Biochemist: This site mixes greasy side chains, exposed strand backbone and acidic loops, so a binder has to cover hydrocarbon without stranding polar groups away from water. The target is a calycin-like domain-containing protein from Clostridia.

Target sequence: MNKKAIIAVNSTVLNDEEDLISVVTPGDFCEIEDGFKVQYDETELSGMKGTKTTIIIRKDSFDLIREGTTETKMEFVKNKRTVSMYKTPYGVMDLEIDTIRLNIDVSEDGGSINTIYILEIGEQPALKTNLNIDIKVQ

Starting minibinder: QYIKVRPSRRRRRDGERIMAQVPEEHKAFVRKFVHIFTNVFQSPDAAVIVLRVMLQRIQAARQ

Predicted starting complex, target first:
């Protein structure tokens, strides 16, 4: 059963509260085989008008997927390094995600995802990000 | 829909410094791309790194 939800995505640089990004958006939430799915439309506010964002939530991992005018897939798997690519007009950008901490507490009534991960872009120094996703079913 | 992005003073200054080096014909694309990346990765710090990488590639392509 597809439910309406409010999705809140909040991130900071770990131990540096000056840098933050906060997103609150309406979306859809449903149970799927072996997990949950969140889906919402991006707008011109994020620069991704025409992109649909899907979050696939499993027991010990989640995927953050953008499809449409922006095409990306970020894989967060506890204690694993994952790699993805992002195509730009100036070449392909290699992205590495090292998931250091991952807590998933989601049920059919919503819940939360909390993660700390290191992002590496092209061979540039790693960034450590504290990311929280809240799903409030309406 | 609500989006709030607050980069630190240091990262804003670093970004402005790098953007000044971007050829005028590319500034609009670069600004848009950095904005998109910030929201894709939920990391203001990533924006400066992406900007630096893009500048390097633009410079290399023009050689």
């Amino acid at each position: 059963m597809n439910k309406k939800a409010i999705i809140a995505v909040n991130s900071t640089v770990l131990n540096d509260e000056e840098d933050l990004i906060s997103v609150v958006t309406p979306g859809d939430f449903c149970e799927i085989e072996d997990g949950f799915k969140v889906q919402y439309d991006e707008t011109e506010l994020s620069g991704m008008k025409g992109t649909k964002t899907t979050i696939i939530i499993r027991k010990d991992s989640f995927d953050l997927i953008r499809e449409g005018t922006t095409e990306t897939k970020m894989e967060f798997v506890k204690n694993k390094r994952t790699v993805s690519m992002y195509k730009t007009p100036y070449g392909v950008m290699d992205l590495e995600i090292d998931t250091i901490r991952l807590n998933i507490d989601v049920s059919e009534d919503g819940g939360s995802i909390n993660t700390i991960y290191i992002l590496e872009i092209g061979e540039q120094p790693a960034l450590k990000t504290n990311l929280n996703i809240d799903i409030k079913v309406q | 829909q609500y989006i709030k992005v607050r980069p630190s003073r240091r990262r804003r200054r670093d970004g402005e410094r790098i953007m000044a080096q971007v050829p005028e014909e590319h500034k609009a694309f670069v600004r848009k791309f950095v904005h998109i990346f910030t929201n894709v990765f939920q990391s203001p710090d990533a924006a400066v790194i992406v900007l630096r990488v893009m500048l390097q590639r633009i410079q290399a392509a023009r050689q």

Structural biologist: The binder lays a strand alongside a target strand and sets helices against the neighbouring surface. All structures and binding changes here come from computation, not measurement. Each mutant is built on the baseline, the best design so far, and compared with it.

Biochemist: Binder D45, in the third helix, rests against target L127. Does D45→R improve recognition?

Structural biologist: No, predicted recognition is about the same, so the baseline stays. Arginine keeps that contact and reaches target V13, but reversing this charge alone appears to matter little.

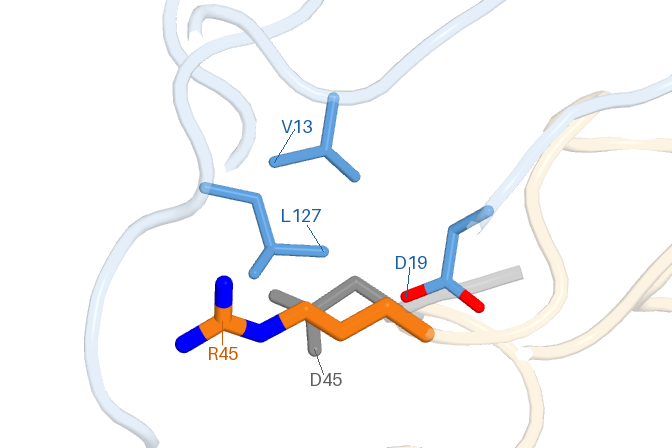
D45→R beside target V13, D19 and L127, with the old side chain gray, the new one orange and target residues blue. The close-ups each come from a single predicted structure, whose polar contacts are dashed; the text counts only contacts that most of the models share.

Biochemist: In the binder's first helix, R11 forms salt bridges with target D16 and D19; in its third, I49 touches target I121, Q124 and L127. Does R11→D/I49→F weaken or strengthen the grip?

Structural biologist: Neither, the modelled grip is essentially unchanged. Aspartate puts a like charge near target D19, and phenylalanine shifts to target P125. Those salt bridges may be worth little, since water competes for charged groups.

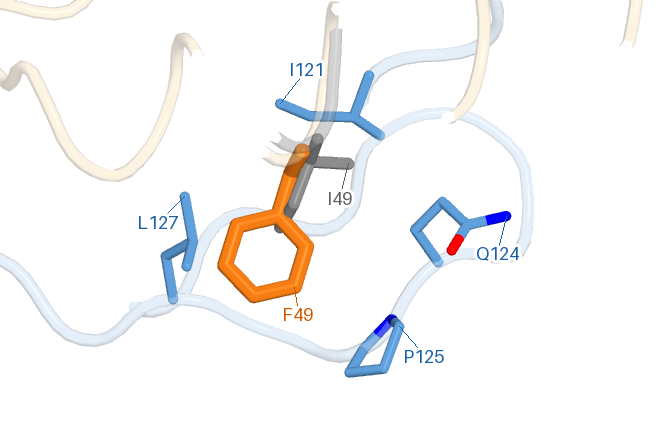
I49→F with target I121, Q124, P125 and L127.

Biochemist: Binder strand residue K4 touches target L20, and second-helix V40 meets target M48 and T72. Would K4→V/V40→Q compromise the hold?

Structural biologist: Unlikely; the computed hold stays level. Glutamine trades target T72 for a hydrogen bond to target Y86. Both positions keep their backbone bonds, to target S22 and R66 respectively, which may explain the tolerance.

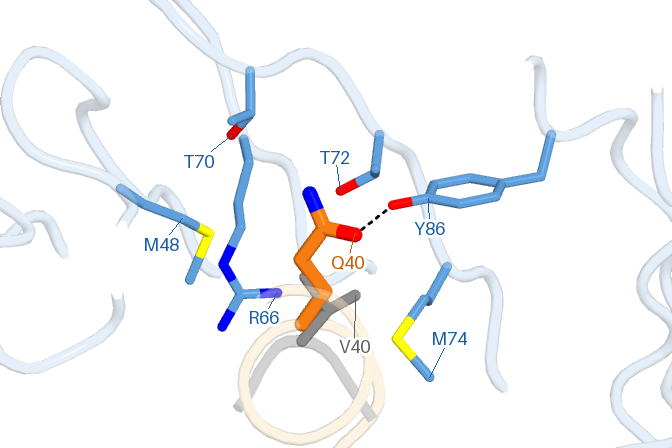
V40→Q among target M48, R66, T72 and Y86.

Biochemist: K4→S/D45→E alters the side chains touching target L20 and L127. Would that mutant lose grip?

Structural biologist: No, its predicted grip is similar. Serine gives up L20 but preserves the strand pairing. Glutamate adds target V13 while approaching the like charge of target D19, effects that might cancel.

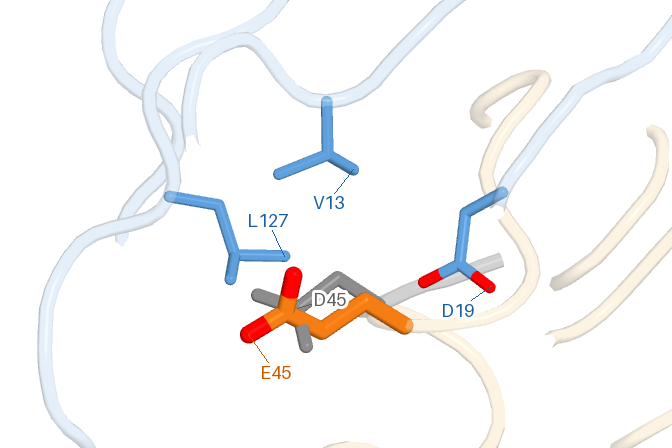
D45→E near target V13, D19 and L127.

Biochemist: F37, in the binder's second helix, lies against target Y86, M93 and L95. Does F37→A improve recognition?

Structural biologist: Yes, predicted recognition improves greatly, and this becomes the baseline. Alanine only grazes Y86, but binder V40 now reaches that ring, binder V30 meets target Y90, and binder H35 meets target S46. The bulky phenylalanine probably keeps the rest of the helix from settling in.

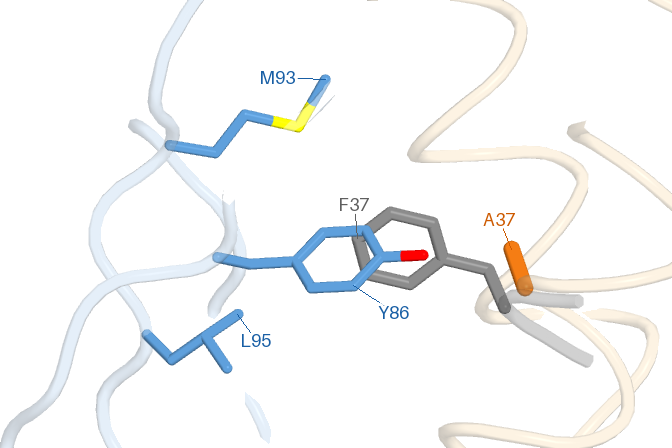
F37→A facing target Y86, M93 and L95.

Biochemist: Binder V5 touches target I21, binder R10 pairs with target D16, and binder A46 skims target L119, I121 and L127. Does V5→S/R10→Y/A46→M weaken or strengthen the grip?

Structural biologist: It weakens the modelled grip sharply. Serine still meets I21, tyrosine finds no steady partner, and methionine presses on all three hydrophobic neighbours. A more polar strand or a crowded third helix could be responsible, but the edits cannot be separated.

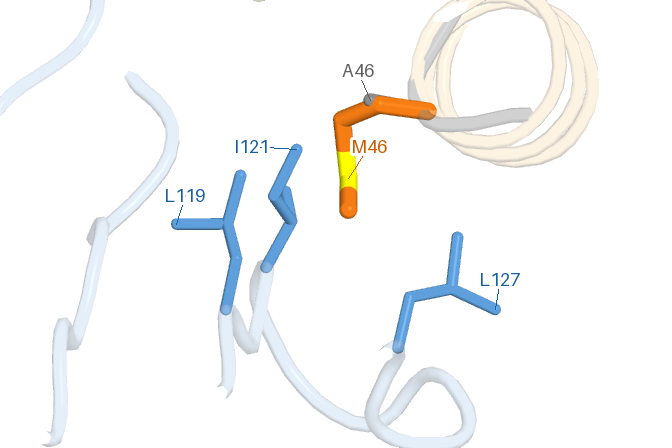
A46→M with target L119, I121 and L127.

Biochemist: P44 starts the binder's third helix, against target D19. Would P44→V compromise the hold?

Structural biologist: Unlikely; the expected hold hardly moves. Valine only brushes target D19 and I21, suggesting that proline's rigid ring is dispensable.

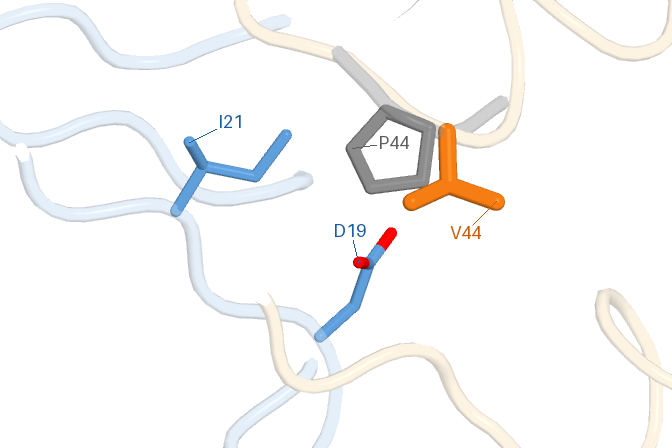
P44→V beside target D19 and I21.

Biochemist: Binder V5 meets target I21. In the third helix, V50 contacts target Y86, M93 and I121, and V53 contacts target M93 and Q124. Would V5→L/V50→S/V53→E lose grip?

Structural biologist: Yes, its predicted grip loosens greatly. Leucine retains I21 and glutamate hydrogen-bonds to Q124, but serine scarcely reaches the hydrophobic patch. Lost packing at position 50 is a plausible cause, though it is not isolated.

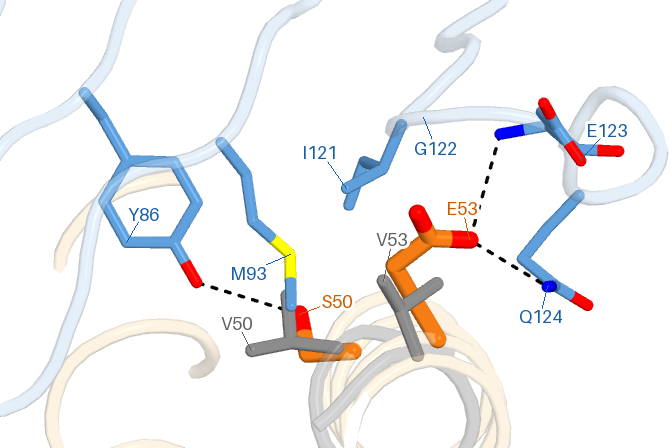
V50→S and V53→E among target Y86, M93, I121, E123 and Q124.

Biochemist: Late in that helix, R57 hydrogen-bonds to the backbone of target Y90, G91 and V92. Does R57→W improve recognition?

Structural biologist: No, computed recognition worsens. Tryptophan spreads over those residues plus target T88 and M93, but the hydrogen bonds vanish. Broader contact apparently cannot replace arginine's ability to donate to several carbonyls.

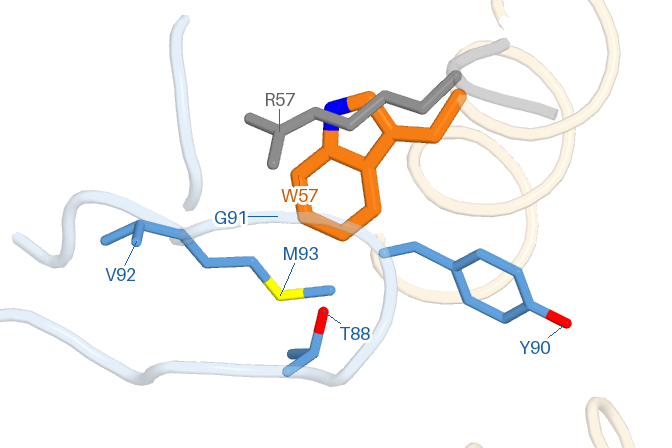
R57→W with target T88, Y90, G91, V92 and M93.

Biochemist: Binder Q1 hydrogen-bonds to target T25 and T43, while third-helix I58 leans on target Y90. Does Q1→L/I58→T weaken or strengthen the grip?

Structural biologist: The prediction is a much weaker grip. Leucine adds contact with target L45 but cannot make those bonds, and threonine has no lasting contact. Either loss could matter.

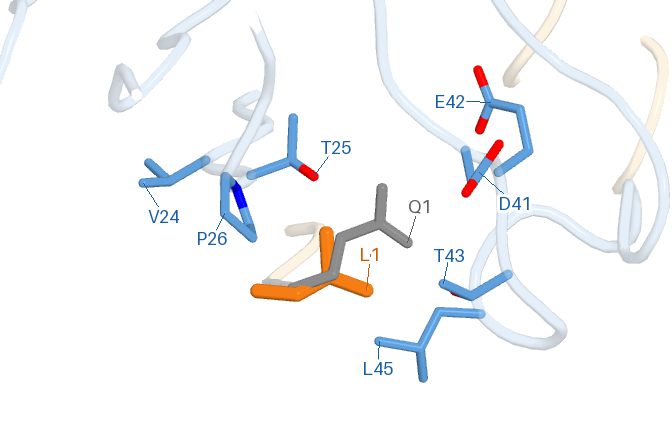
Q1→L near target T25, E42, T43 and L45.

Biochemist: Along the second helix, F33 covers target Y86, T88 and P89, H35 bonds to the backbone of target L45, and T38 grazes target I21. Would F33→L/H35→Y/T38→I compromise the hold?

Structural biologist: Yes, severely, in the model. Leucine moves to target Y90, tyrosine keeps the backbone bond, and isoleucine sits more firmly on I21. These contacts do not explain so large a drop.

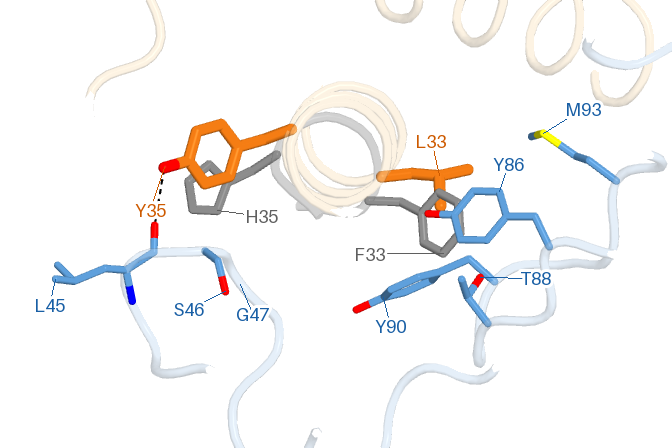
F33→L and H35→Y with target L45, S46, Y86, T88 and Y90.

Biochemist: Binder loop residue P7 skims target D19, second-helix H26 hydrogen-bonds to target Y90, and binder V53 meets target M93 and Q124. Would P7→H/H26→L/V53→Y lose grip?

Structural biologist: No, the predicted grip stays about the same. Histidine remains peripheral, leucine loses the hydrogen bond, and tyrosine lies across target T88, G91 and M93. Gains may offset losses.

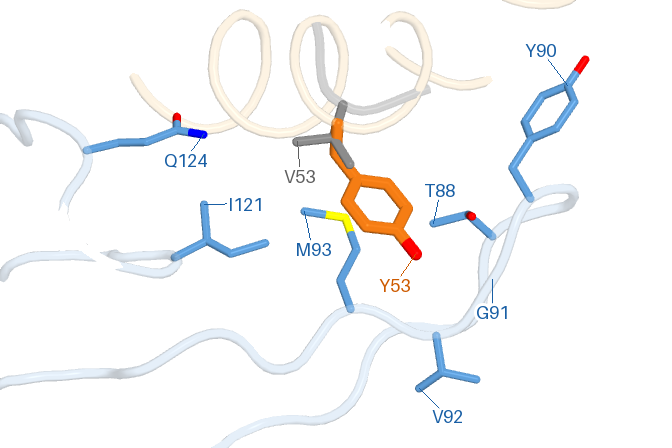
V53→Y among target T88, G91, M93 and Q124.

Biochemist: Binder R10 pairs with target D16, binder H26 bonds to target Y90, and binder Q56 brushes target Q124. Does R10→P/H26→F/Q56→K improve recognition?

Structural biologist: No, modelled recognition worsens. Proline loses the salt bridge and may disturb the first helix, phenylalanine touches Y90 without bonding, and lysine remains marginal. Binder N39 also loses its backbone bond to target R66, so several causes are possible.

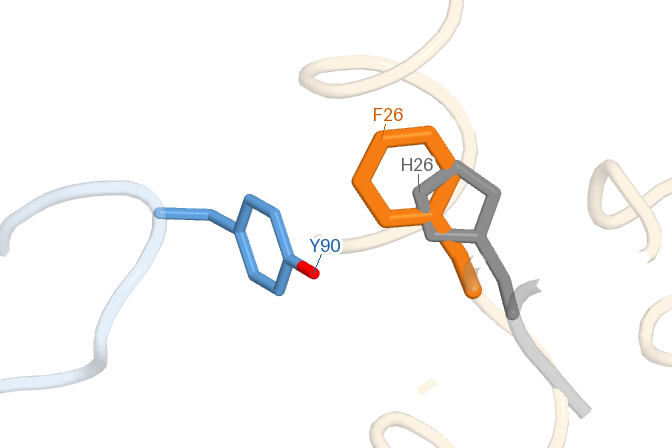
H26→F beside target Y90.

Biochemist: In this baseline, R11 only grazes target D19. Binder Q42, in the loop between the second and third helices, touches target V9 and I21. Does R11→T/Q42→L weaken or strengthen the grip?

Structural biologist: It strengthens the predicted grip, and both edits join the baseline. Threonine hydrogen-bonds to D19. Leucine keeps both hydrophobic neighbours, which it may suit better, and the backbone bond to target S11. Neither edit can take sole credit.

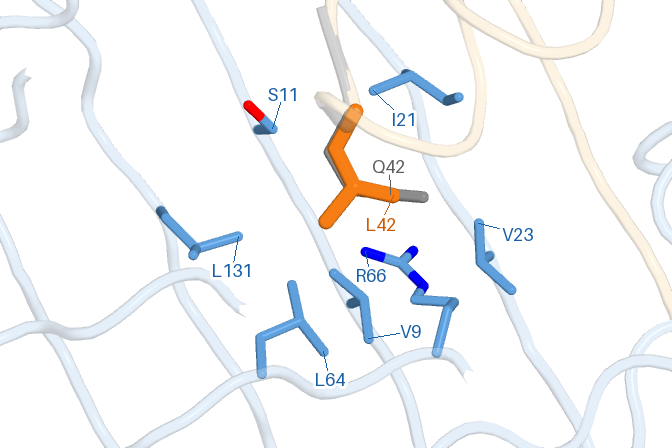
Q42→L among target V9, S11, I21 and L131.

Biochemist: Binder F33 covers target Y86, T88 and P89; binder D45 touches target L127 near acidic D19; binder V53 meets target M93 and Q124. Would F33→Q/D45→R/V53→I compromise the hold?

Structural biologist: Unlikely; the computed hold tightens, and all three enter the baseline. Glutamine keeps only P89, isoleucine adds target I121, and arginine reaches target V13 while its backbone bonds to D19. Relieved repulsion may help, but D45→R alone is neutral in the starting design, so its companions or the changed context probably matter.

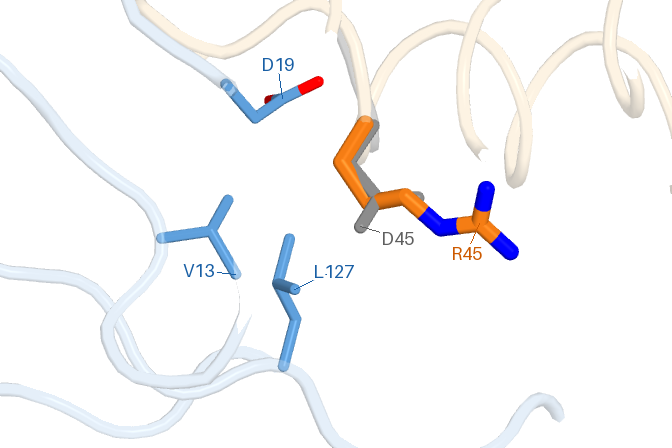
D45→R with target V13, D19 and L127.

Biochemist: Binder A37 now touches target Y86, binder V50 meets target Y86, M93 and I121, and binder I58 meets target Y90. Would A37→V/V50→W/I58→V lose grip?

Structural biologist: Yes, its predicted grip loosens. Binder V37 keeps Y86, tryptophan exchanges I121 for target T88, and binder V58 falls short of Y90. Added bulk might prop the surfaces apart, or the missing contacts might be the cost.

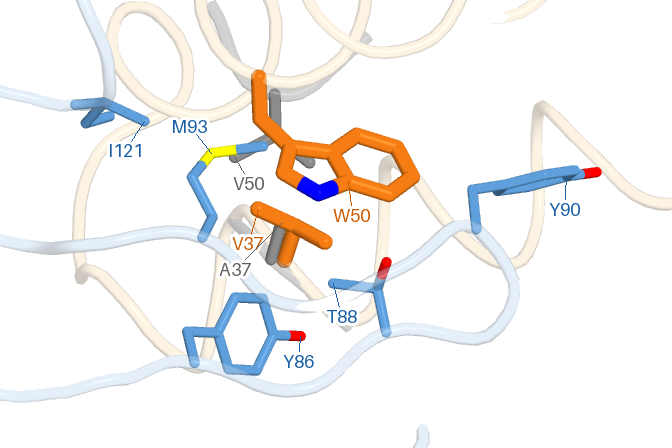
A37→V and V50→W near target Y86, T88, M93 and I121.

Biochemist: Binder K4 pairs through its backbone with target S22, and binder Q33 touches target P89. Does K4→W/Q33→I improve recognition?

Structural biologist: No, modelled recognition is essentially unaffected. Tryptophan keeps the pairing, which needs no particular side chain. Isoleucine adds target Y90, apparently to little effect.

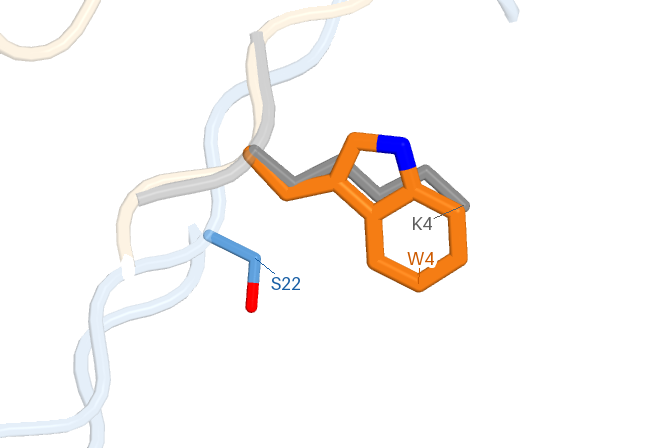
K4→W opposite target S22.

Biochemist: In the second helix, F29 lies on target P89 and Y90, and N39 bonds to the backbone of target S46. Binder L42 meets target V9 and I21's hydrocarbon, but first take I3→V/S43→D/V50→R. Strand residue I3 contacts target I21, V23, L45 and S46, loop residue S43 lightly touches target V13 and D19, and V50 sits on target Y86, M93 and I121. Does this mutant weaken or strengthen the grip?

Structural biologist: It weakens the computed grip greatly. Valine loses I21 and S46, aspartate rests on V13, and arginine hydrogen-bonds to target T88 but leaves Y86 and I121. Reduced packing and charge beside greasy residues are likely contributors.

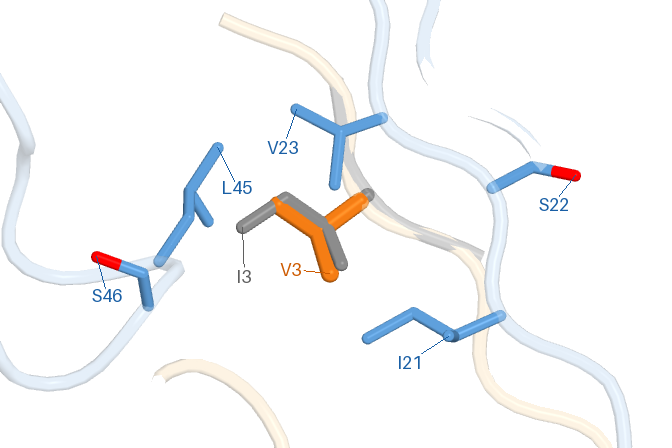
I3→V among target I21, V23, L45 and S46.

Biochemist: F29→E/N39→G/L42→D replaces the residues touching target P89 and Y90, target S46, and target V9 and I21, respectively. Would it compromise the hold?

Structural biologist: Unlikely; the predicted hold is about the same. Glutamate keeps both contacts. Glycine and aspartate lose the side-chain contacts but retain backbone bonds to target R66 and S11, which may matter more. That cautions against crediting leucine for the earlier gain.

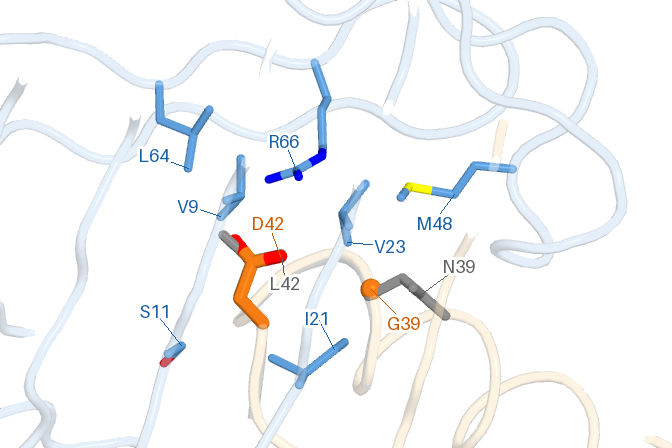
N39→G and L42→D with target V9, S11, I21 and R66.

Biochemist: Which design ranks best overall?

Structural biologist: The baseline carrying R11→T/F33→Q/F37→A/Q42→L/D45→R/V53→I. It is predicted to bind far better than the start, with a confidently modelled interface.

Its sequence: QYIKVRPSRRTRRDGERIMAQVPEEHKAFVRKQVHIATNVFLSPRAAVIVLRIMLQRIQAARQ

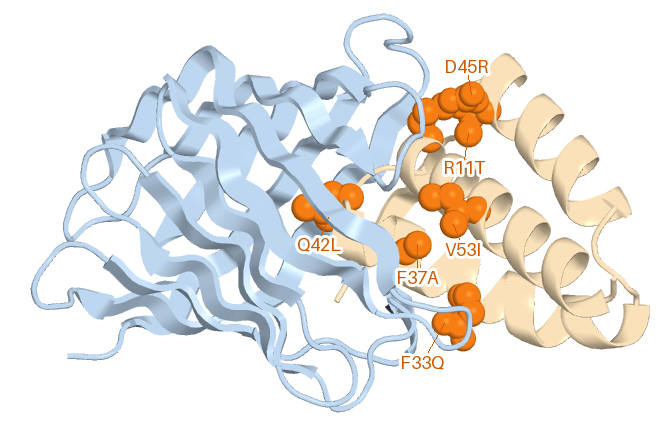
The whole final complex, with the target pale blue, the binder pale orange and side chains that differ from the start as orange spheres.

Biochemist: What does this target want from a binder?

Structural biologist: The predictions favor a strand paired with target L20, S22 and V24, with hydrophobic binder I3 and V5 beside target I21. Across target Y86, M93 and I121, they favor a fitted nonpolar surface: binder F41, moderate side chains at 50 and 53, and above all a small residue at 37. At the loop around target Y90, they favor hydrogen-bond donation from binder R57, and probably a side chain long enough to reach from 58. Binder Q1 and T11 supply polar contacts, though the evidence for them comes from combined edits.

Binder positions 4, 39 and 42 keep their backbone bonds through varied substitutions, and 44 and 45 also appear tolerant. The predictions argue against phenylalanine at 37 and tryptophan at 57 and, less directly, against shortening I3 or I58 or making position 50 polar, charged or oversized.